Scientist: A histidine sits on one of the target's helices, close to the edge of a sheet. That is our site, on a thioesterase from Gammaproteobacteria.

The target sequence is: MSKVSIDFPDYAHFSMSQSVRIQDVNYRKHLGHDKLVSMIHEARAAFFESIGICELEDSAQGYILADLQVMYIDEAFFGDELVFDIAVTEVSNRSCQMLYRVSKATDDKDKPKIITLAKTGVVFYDYEQRKAISVPQSIVVF

The starting minibinder is: GRKLSLEEKQEALRQAAKEIFGEEGAKNVEAVLYPDDDDKLIAAVRLFNFDFSMRDKIYEFLSRVSEIQFS

Predicted complex (target, then binder):
Amino acid sequence: MSKVSIDFPDYAHFSMSQSVRIQDVNYRKHLGHDKLVSMIHEARAAFFESIGICELEDSAQGYILADLQVMYIDEAFFGDELVFDIAVTEVSNRSCQMLYRVSKATDDKDKPKIITLAKTGVVFYDYEQRKAISVPQSIVVF
Amino acid sequence: GRKLSLEEKQEALRQAAKEIFGEEGAKNVEAVLYPDDDDKLIAAVRLFNFDFSMRDKIYEFLSRVSEIQFS
């Protein structure tokens, strides 16, 4: 019986905060599992922009998510402030893995509560030519 | 309703994957529930070989995982 196991390193290449909004929760006011993945996507887009990769450019410099692994460890609720940490790993010629750690602050600032860990395989892709392309130099440096 | 056992929840996840993705699509989905050291139930989901046409079904499945995990 193998488990999905995601280890986030002791560093992050990018961090941002996002609030859980009323539209993100289900009828029990818990952050939906699907909405959490959407918030991870928002953090990934912000990270890419911070390193010069603009998702609003033409599709010749896009990417594909090849897979997704998520460990839903604890719950978040409406009004929570969540921190999204991102680390790039396993960089190859046309792909990388991205790790995500989602946490919320507790009364003990040294012990944030881990809500979710995630990992995505990313393949850089030219949608006009329909083929994988080289990893951008801004990703290679990680 | 009574609370589902862990095995009943695991079976519900398997059936939800088949219902949402079909028999072939469910082969690209792994979803497991297990207790941590404090008996809190963790849900681990792995999705393979998906594309954007599957996005709505993926989100539907993740919502179902939440309902089962916390039922």
């Amino acid at each position: 019986m193998s488990k999905v196991s995601i280890d986030f390193p002791d560093y992050a290449h990018f961090s941002m905060s996002q609030s859980v909004r009323i539209q993100d929760v289900n009828y029990r006011k818990h952050l939906g599992h699907d909405k959490l993945v959407s918030m991870i996507h928002e953090a990934r887009a912000a990270f890419f922009e911070s390193i010069g990769i603009c998702e609003l450019e033409d599709s010749a410099q896009g990417y594909i998510l090849a897979d997704l692994q998520v460990m839903y460890i604890d719950e978040a609720f409406f009004g929570d402030e969540l921190v999204f940490d991102i680390a790039v790993t396993e960089v190859s010629n046309r792909s990388c893995q991205m790790l995500y750690r989602v946490s919320k602050a507790t009364d003990d600032k040294d012990k944030p509560k881990i809500i979710t860990l995630a990992k995505t395989g990313v393949v850089f892709y030219d949608y006009e030519q329909r083929k994988a392309i080289s990893v951008p130099q801004s990703i290679v440096v990680f | 309703g009574r609370k589902l056992s862990l095995e009943e929840k695991q079976e519900a996840l398997r059936q939800a994957a088949k219902e949402i993705f079909g028999e072939e699509g469910a082969k690209n989905v792994e979803a497991v529930l297990y207790p941590d050291d404090d008996d809190k139930l963790i849900a681990a989901v792995r999705l393979f070989n998906f594309d954007f046409s599957m996005r709505d079904k993926i989100y539907e499945f993740l919502s179902r995982v939440s309902e089962i995990q916390f039922s």

How do they meet?

Colleague: All structures and binding effects here are computed, not measured, and may be mistaken. The binder's second strand pairs backbone to backbone with the target strand running from Ala66 to Tyr72. Its third helix lies against that histidine, target His33, and nearby Asp34 and Val37.

Scientist: Can you tell me whether editing the binder with V45I and R46H damages the interface?

Colleague: No, it likely benefits binding, and this mutant becomes the baseline. On the pairing strand, Ile45 keeps its backbone hydrogen bond to target Val70 and now packs against target Tyr72. His46 still touches target Gln69, and adds contact with target Val4 and a hydrogen bond to target Asp67. Either edit could be responsible.

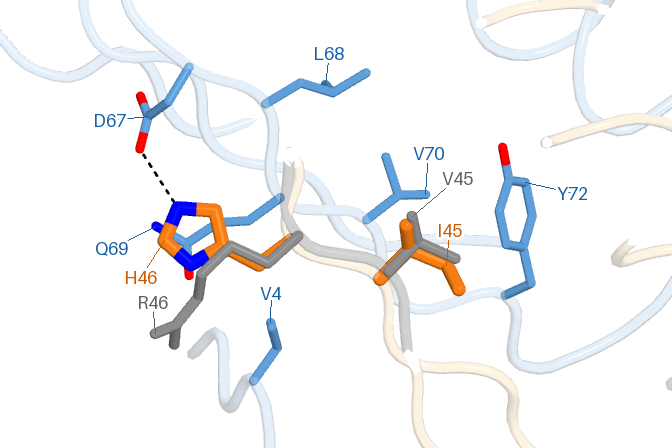
V45I and R46H near target Val4, Asp67 and Tyr72, with old side chains gray, new ones orange and target residues blue. Throughout, dashed lines are the polar contacts of just the one model drawn; the text goes by what most predictions agree on, which may be fewer bonds.

Scientist: Is it true that Y59F with S66A would leave binding unaffected?

Colleague: Yes, essentially unaffected in the prediction, so the baseline stays. Both sit on the third helix. Phe59 still lies against target Asp34 and Val37, and Ala66 against target His33. Tyrosine's hydrogen bond to target Ser38 disappears, and seems dispensable.

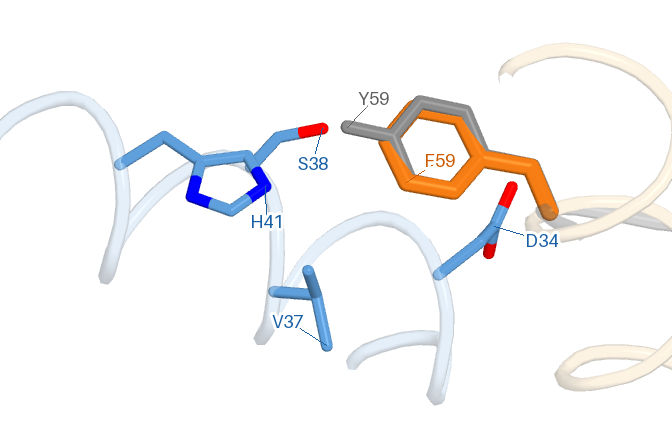
Y59F beside target Asp34, Val37 and Ser38.

Scientist: Do K40I and F70W compromise binding relative to the baseline?

Colleague: No, they are predicted to match it, and are not kept. Ile40, on the pairing strand, gives up lysine's salt bridge to target Asp74. Trp70, at the helix end, adds target His30 and Asp74 to its contacts. The loss and gain may cancel, or both may matter little.

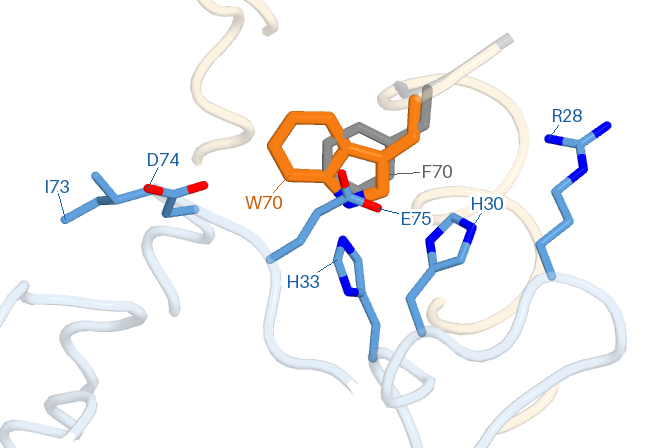
F70W near target His30, His33, Asp74 and Glu75.

Scientist: True or false: L47Y with F70H makes a weaker binder.

Colleague: True, predicted binding is weaker. Tyr47 keeps the strand pairing with target Leu68 and adds packing there. His70 trades phenylalanine's packing on target His33 and Glu75 for contact with target Arg28 and a hydrogen bond to Glu75. Binder His46 and Gln69 lose hydrogen bonds to target Asp67 and Tyr72 respectively, which may explain the drop.

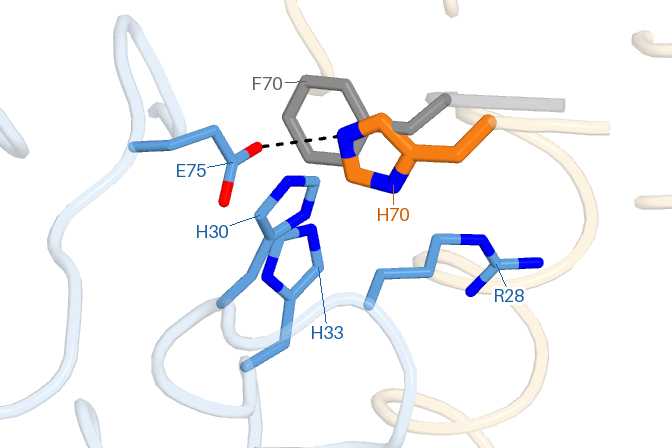
F70H near target Arg28, His33 and Glu75.

Scientist: Suppose we introduce N49I and V65R. What happens to binding?

Colleague: Predicted binding decreases sharply, and the binder has no reliable placement. In the baseline, loop residue Asn49 only grazes target Ala66, while helix residue Val65 rests on target His33. A long, charged arginine may fit poorly there, but the loop edit could also be to blame.

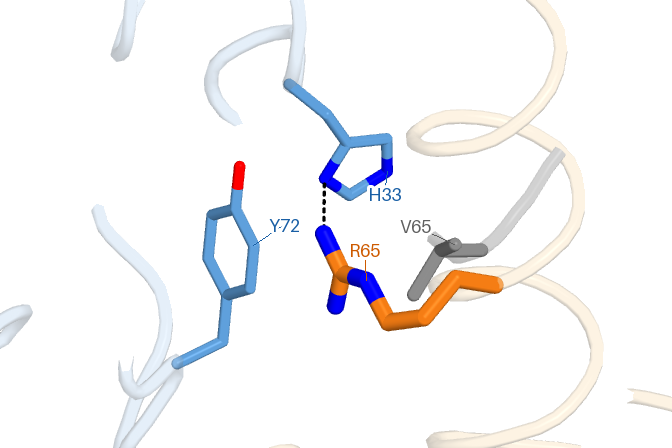
V65R beside target His33 and Tyr72.

Scientist: Would V32L with Y59F damage the interface?

Colleague: Yes, binding likely suffers badly, with no convincing arrangement of the complex. Val32, on the binder's first strand, touches target Met1 in the baseline. Y59F is tolerated alongside S66A, so suspicion falls on Leu32 or the combination, though the contacts don't show why.

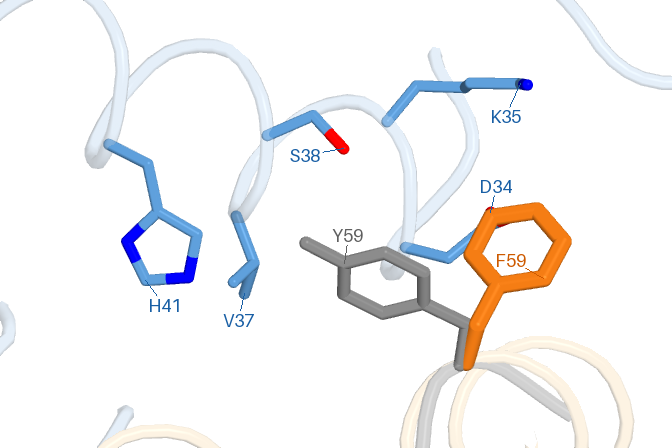
Y59F, overlaid on the baseline's pose, near target Asp34, Val37 and Ser38.

Scientist: Would I45Q and Q69K leave binding as it is?

Colleague: No, predicted binding drops steeply, and how the chains meet becomes uncertain. Gln45 puts a polar group where isoleucine packs against target Tyr72. Lys69 replaces a helix glutamine that hydrogen-bonds to target His33 and the Tyr72 backbone. Either could be costly.

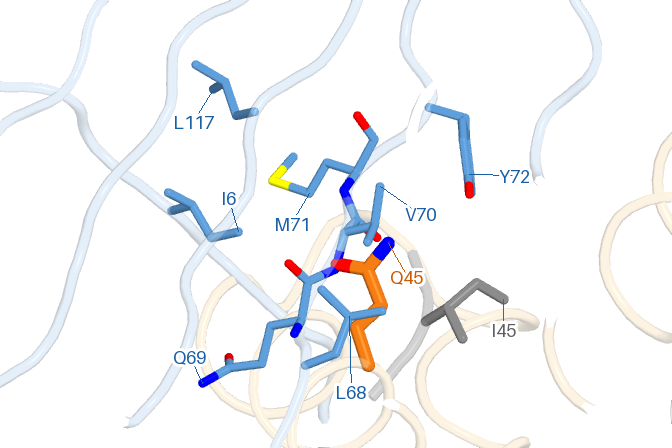
I45Q, overlaid on the baseline's pose, near target Leu68, Val70 and Tyr72.

Scientist: Is binding compromised by I42V and Y59V?

Colleague: No, it is expected to match the baseline, which stays. On the strand, Val42 still packs against target Ile73. Val59 retains target Asp34 but loses Val37 and Ser38, suggesting that an aromatic ring is optional there.

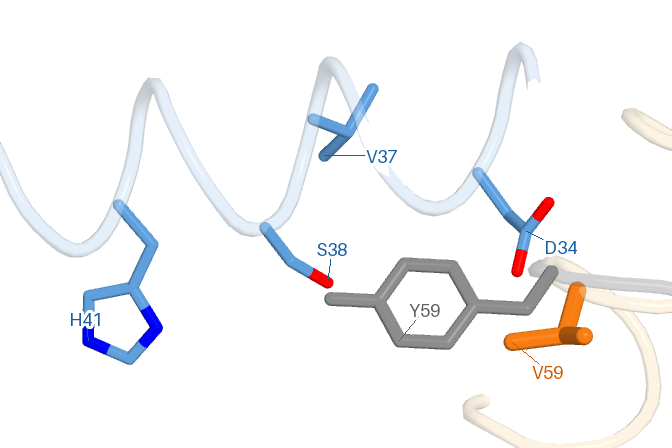
Y59V near target Asp34, Val37 and Ser38.

Scientist: True or false: A43E plus Y59R weakens binding.

Colleague: True, it is predicted to be far weaker, with no dependable binding geometry. Ala43 pairs with target Tyr72 and packs against it, probably leaving little room for a charged glutamate. Arg59 could in principle pair with target Asp34, but would also bring charge near hydrophobic Val37. The effects can't be separated.

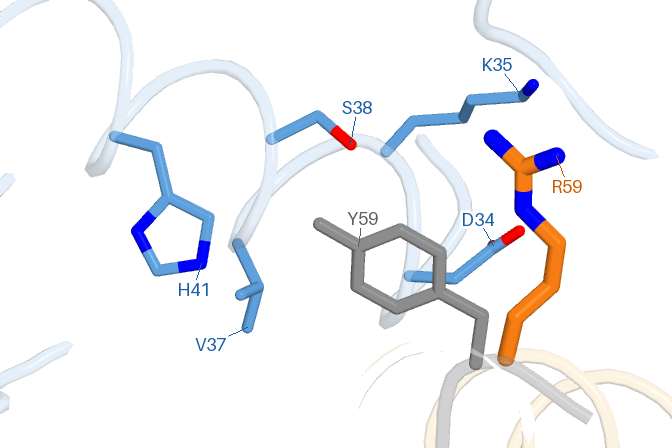
Y59R, overlaid on the baseline's pose, near target Asp34, Lys35 and Val37.

Scientist: What happens to binding with F50I and S63N?

Colleague: Predicted binding increases, making this the new baseline. In the preceding baseline, loop residue Phe50 has no lasting target contact. Ile50 packs along target Leu65, Ala66 and Asp67 and forms a backbone hydrogen bond with Ala66, apparently extending the strand pairing. On the helix, Asn63 hydrogen-bonds to target Asp34, which serine only brushes. Both may contribute.

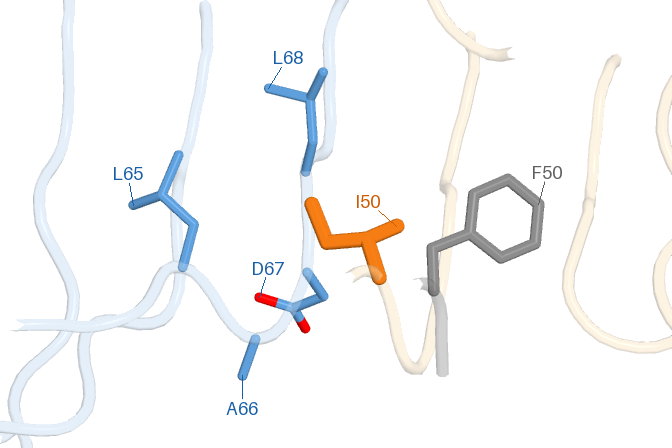
F50I beside target Leu65, Ala66 and Asp67.

Scientist: Can you tell me whether I42F and A43V harm the interface?

Colleague: Yes, binding likely suffers greatly. Phe42 loses isoleucine's packing on target Ile73, although Val43 still pairs with target Tyr72. Binder Asn63 and Gln69 lose their hydrogen bonds to target Asp34 and Tyr72 respectively. Extra bulk on the strand may be nudging the helix out of place.

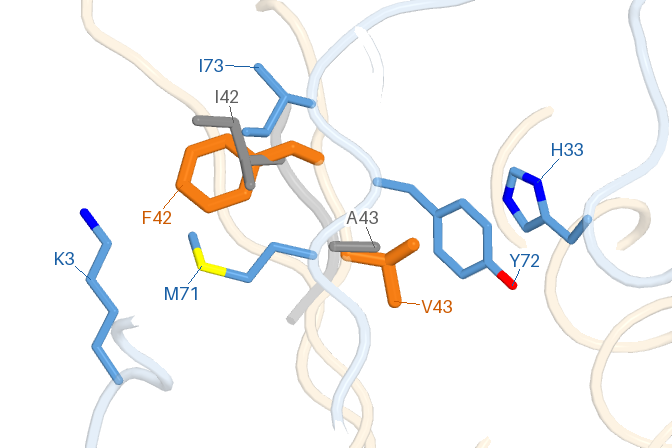
A43V and I42F near target Met71, Tyr72 and Ile73.

Scientist: Is it true that A44G with F70W would make no difference?

Colleague: Yes, predicted binding is essentially unchanged, and neither is kept. Strand position 44 only skims target Val4, Val70 and Met71, as alanine or glycine. Trp70 adds contact with target Asp74 to that with Glu75, again without apparent benefit.

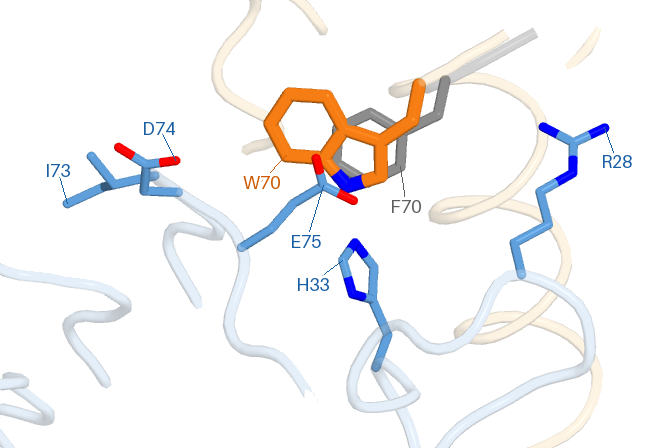
F70W near target Asp74 and Glu75.

Scientist: Do I45P and L47K compromise binding against the baseline?

Colleague: Yes, severely, according to the prediction. Pro45 still contacts target Val70 and Tyr72, but proline lacks the backbone NH that full strand pairing needs. Lys47 loses its pairing with target Leu68, and binder Asn49 and Ile50 lose theirs with target Ala66. That end of the strand appears to peel away.

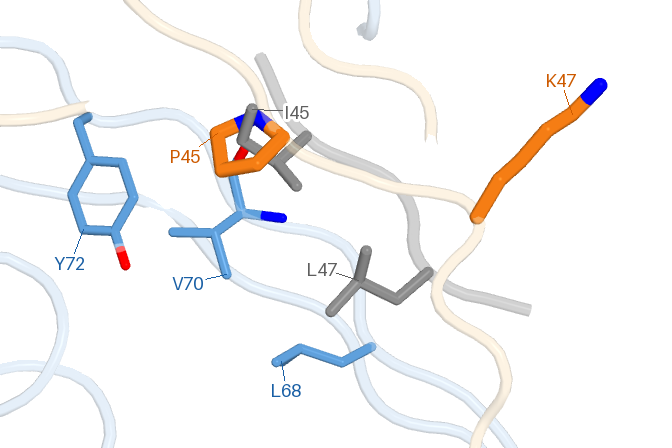
I45P and L47K opposite target Leu68, Val70 and Tyr72.

Scientist: True or false: A44R with Q69D makes the binder weaker.

Colleague: False; its predicted binding barely shifts, so the baseline stands. Arg44 engages the target as little as alanine does. Asp69 loses the hydrogen bond to the target Tyr72 backbone but keeps one to target His33, which may be the more useful partner.

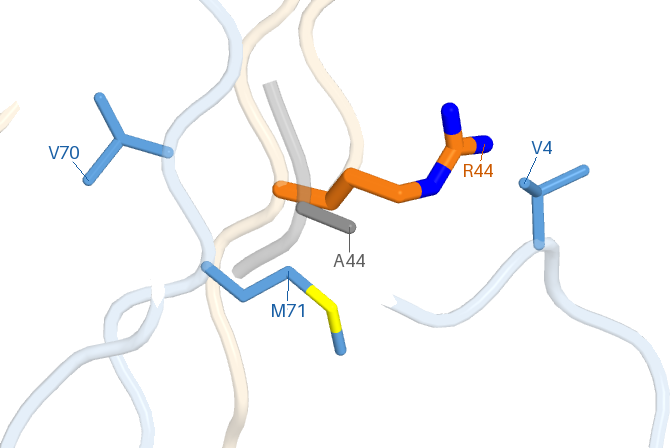
A44R near target Val4, Val70 and Met71.

Scientist: Say we introduce R14S and K40R. What does binding do?

Colleague: It is expected to stay put, as does the baseline. Position 14, on the first helix, has no persistent target contact either way. Arg40 forms a salt bridge with target Asp74, replacing lysine's packing there and its hydrogen bond to the target Ile73 backbone. That looks like an even trade.

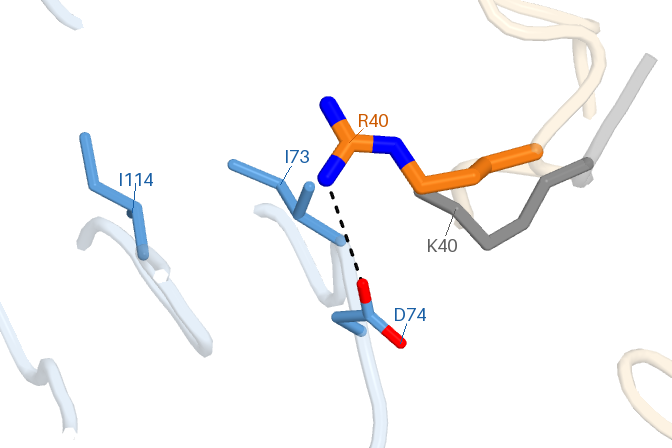
K40R beside target Ile73 and Asp74.

Scientist: Would Y59L and S66Q damage the interface?

Colleague: No, they likely benefit binding, and this mutant becomes the baseline. Ser66 touches target His33 and hydrogen-bonds to target Arg28. The longer Gln66, whose amide both donates and accepts, instead hydrogen-bonds to target Asn26, His33 and Glu75 and to the backbone of Leu31 and His33. Leu59 keeps only target Asp34, and binder Asn63 loses its hydrogen bond there. The glutamine network is the plausible source of the gain, though it isn't tested alone.

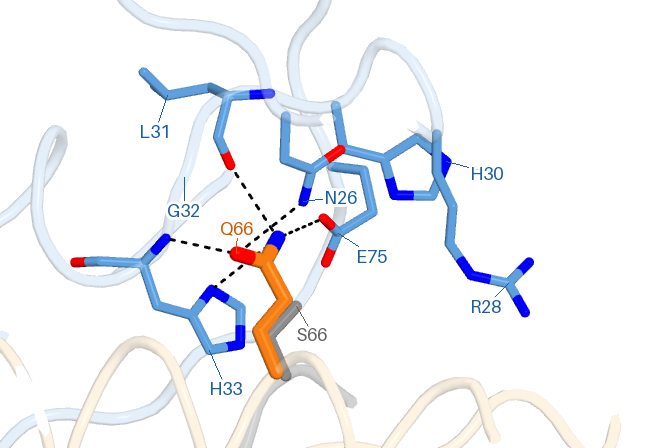
S66Q among target Asn26, Leu31, His33 and Glu75.

Scientist: Would V32K with L47F leave binding unaffected?

Colleague: Yes, essentially, in the prediction, so neither is carried forward. Position 32 now has no stable target contact as valine or lysine. Phe47 preserves the pairing with target Leu68 and adds packing to no evident advantage, suggesting that the backbone matters most here.

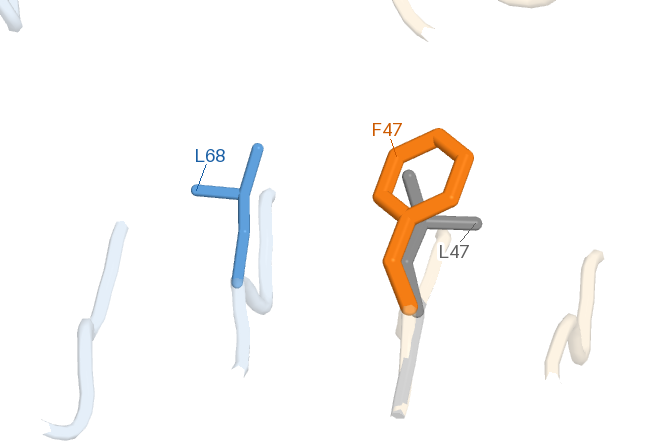
L47F beside target Leu68.

Scientist: Do L41P and L62I compromise binding?

Colleague: Yes, predicted binding is much worse. Leu41 hardly touches target Tyr72, but proline there may distort the pairing strand: binder Ile45 loses Tyr72, and binder His46 loses target Val4 and Asp67. Ile62 keeps target His33 but trades Val37 for Asp34, and its branching suits a helix less well. Either edit may be at fault.

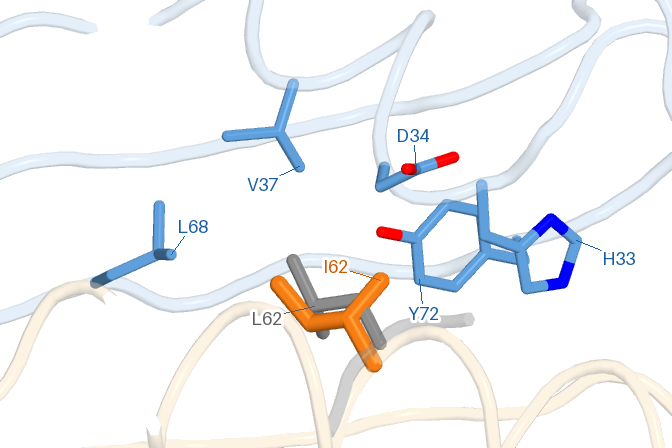
L62I near target His33, Asp34 and Val37.

Scientist: Which design comes out best overall?

Colleague: The one carrying V45I, R46H, F50I, S63N, Y59L and S66Q. It is predicted to bind far better than the start, with a confidently modelled interface.

Its sequence is: GRKLSLEEKQEALRQAAKEIFGEEGAKNVEAVLYPDDDDKLIAAIHLFNIDFSMRDKILEFLNRVQEIQFS

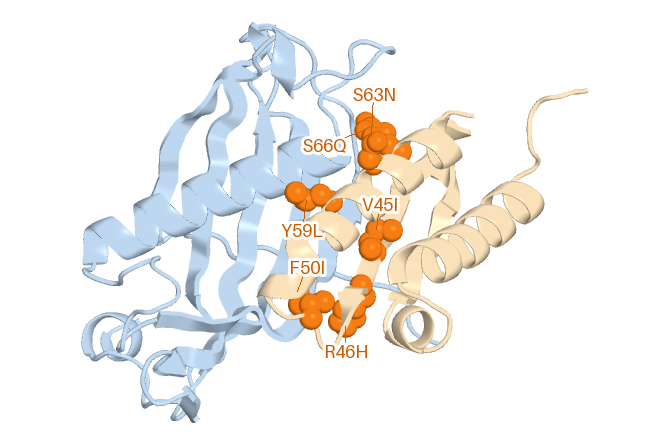
The final complex, with the target pale blue, the binder pale orange and side chains that differ from the start as orange spheres.

Scientist: So what does this target want from a binder?

Colleague: The predictions favor unbroken backbone pairing with target Ala66 through Tyr72, carried by binder positions 43, 45, 47, 49 and 50. They favor a small alanine at 43, compact hydrophobics at 42, 45 and 50, and histidine at 46 facing target Asp67. On the helix, they favor leucine at 62 against target His33 and Val37, glutamine at 66 reaching the polar groups around His33, and a hydrogen-bonding partner for His33 at 69. Positions 40 and 44 look permissive, and 59 accepts several uncharged side chains.

Because the edits come in pairs, the cautions are inferences: avoid proline in the pairing strand, extra bulk at 42 and 43, and polar or charged replacements at 43, 45, 47 and 65.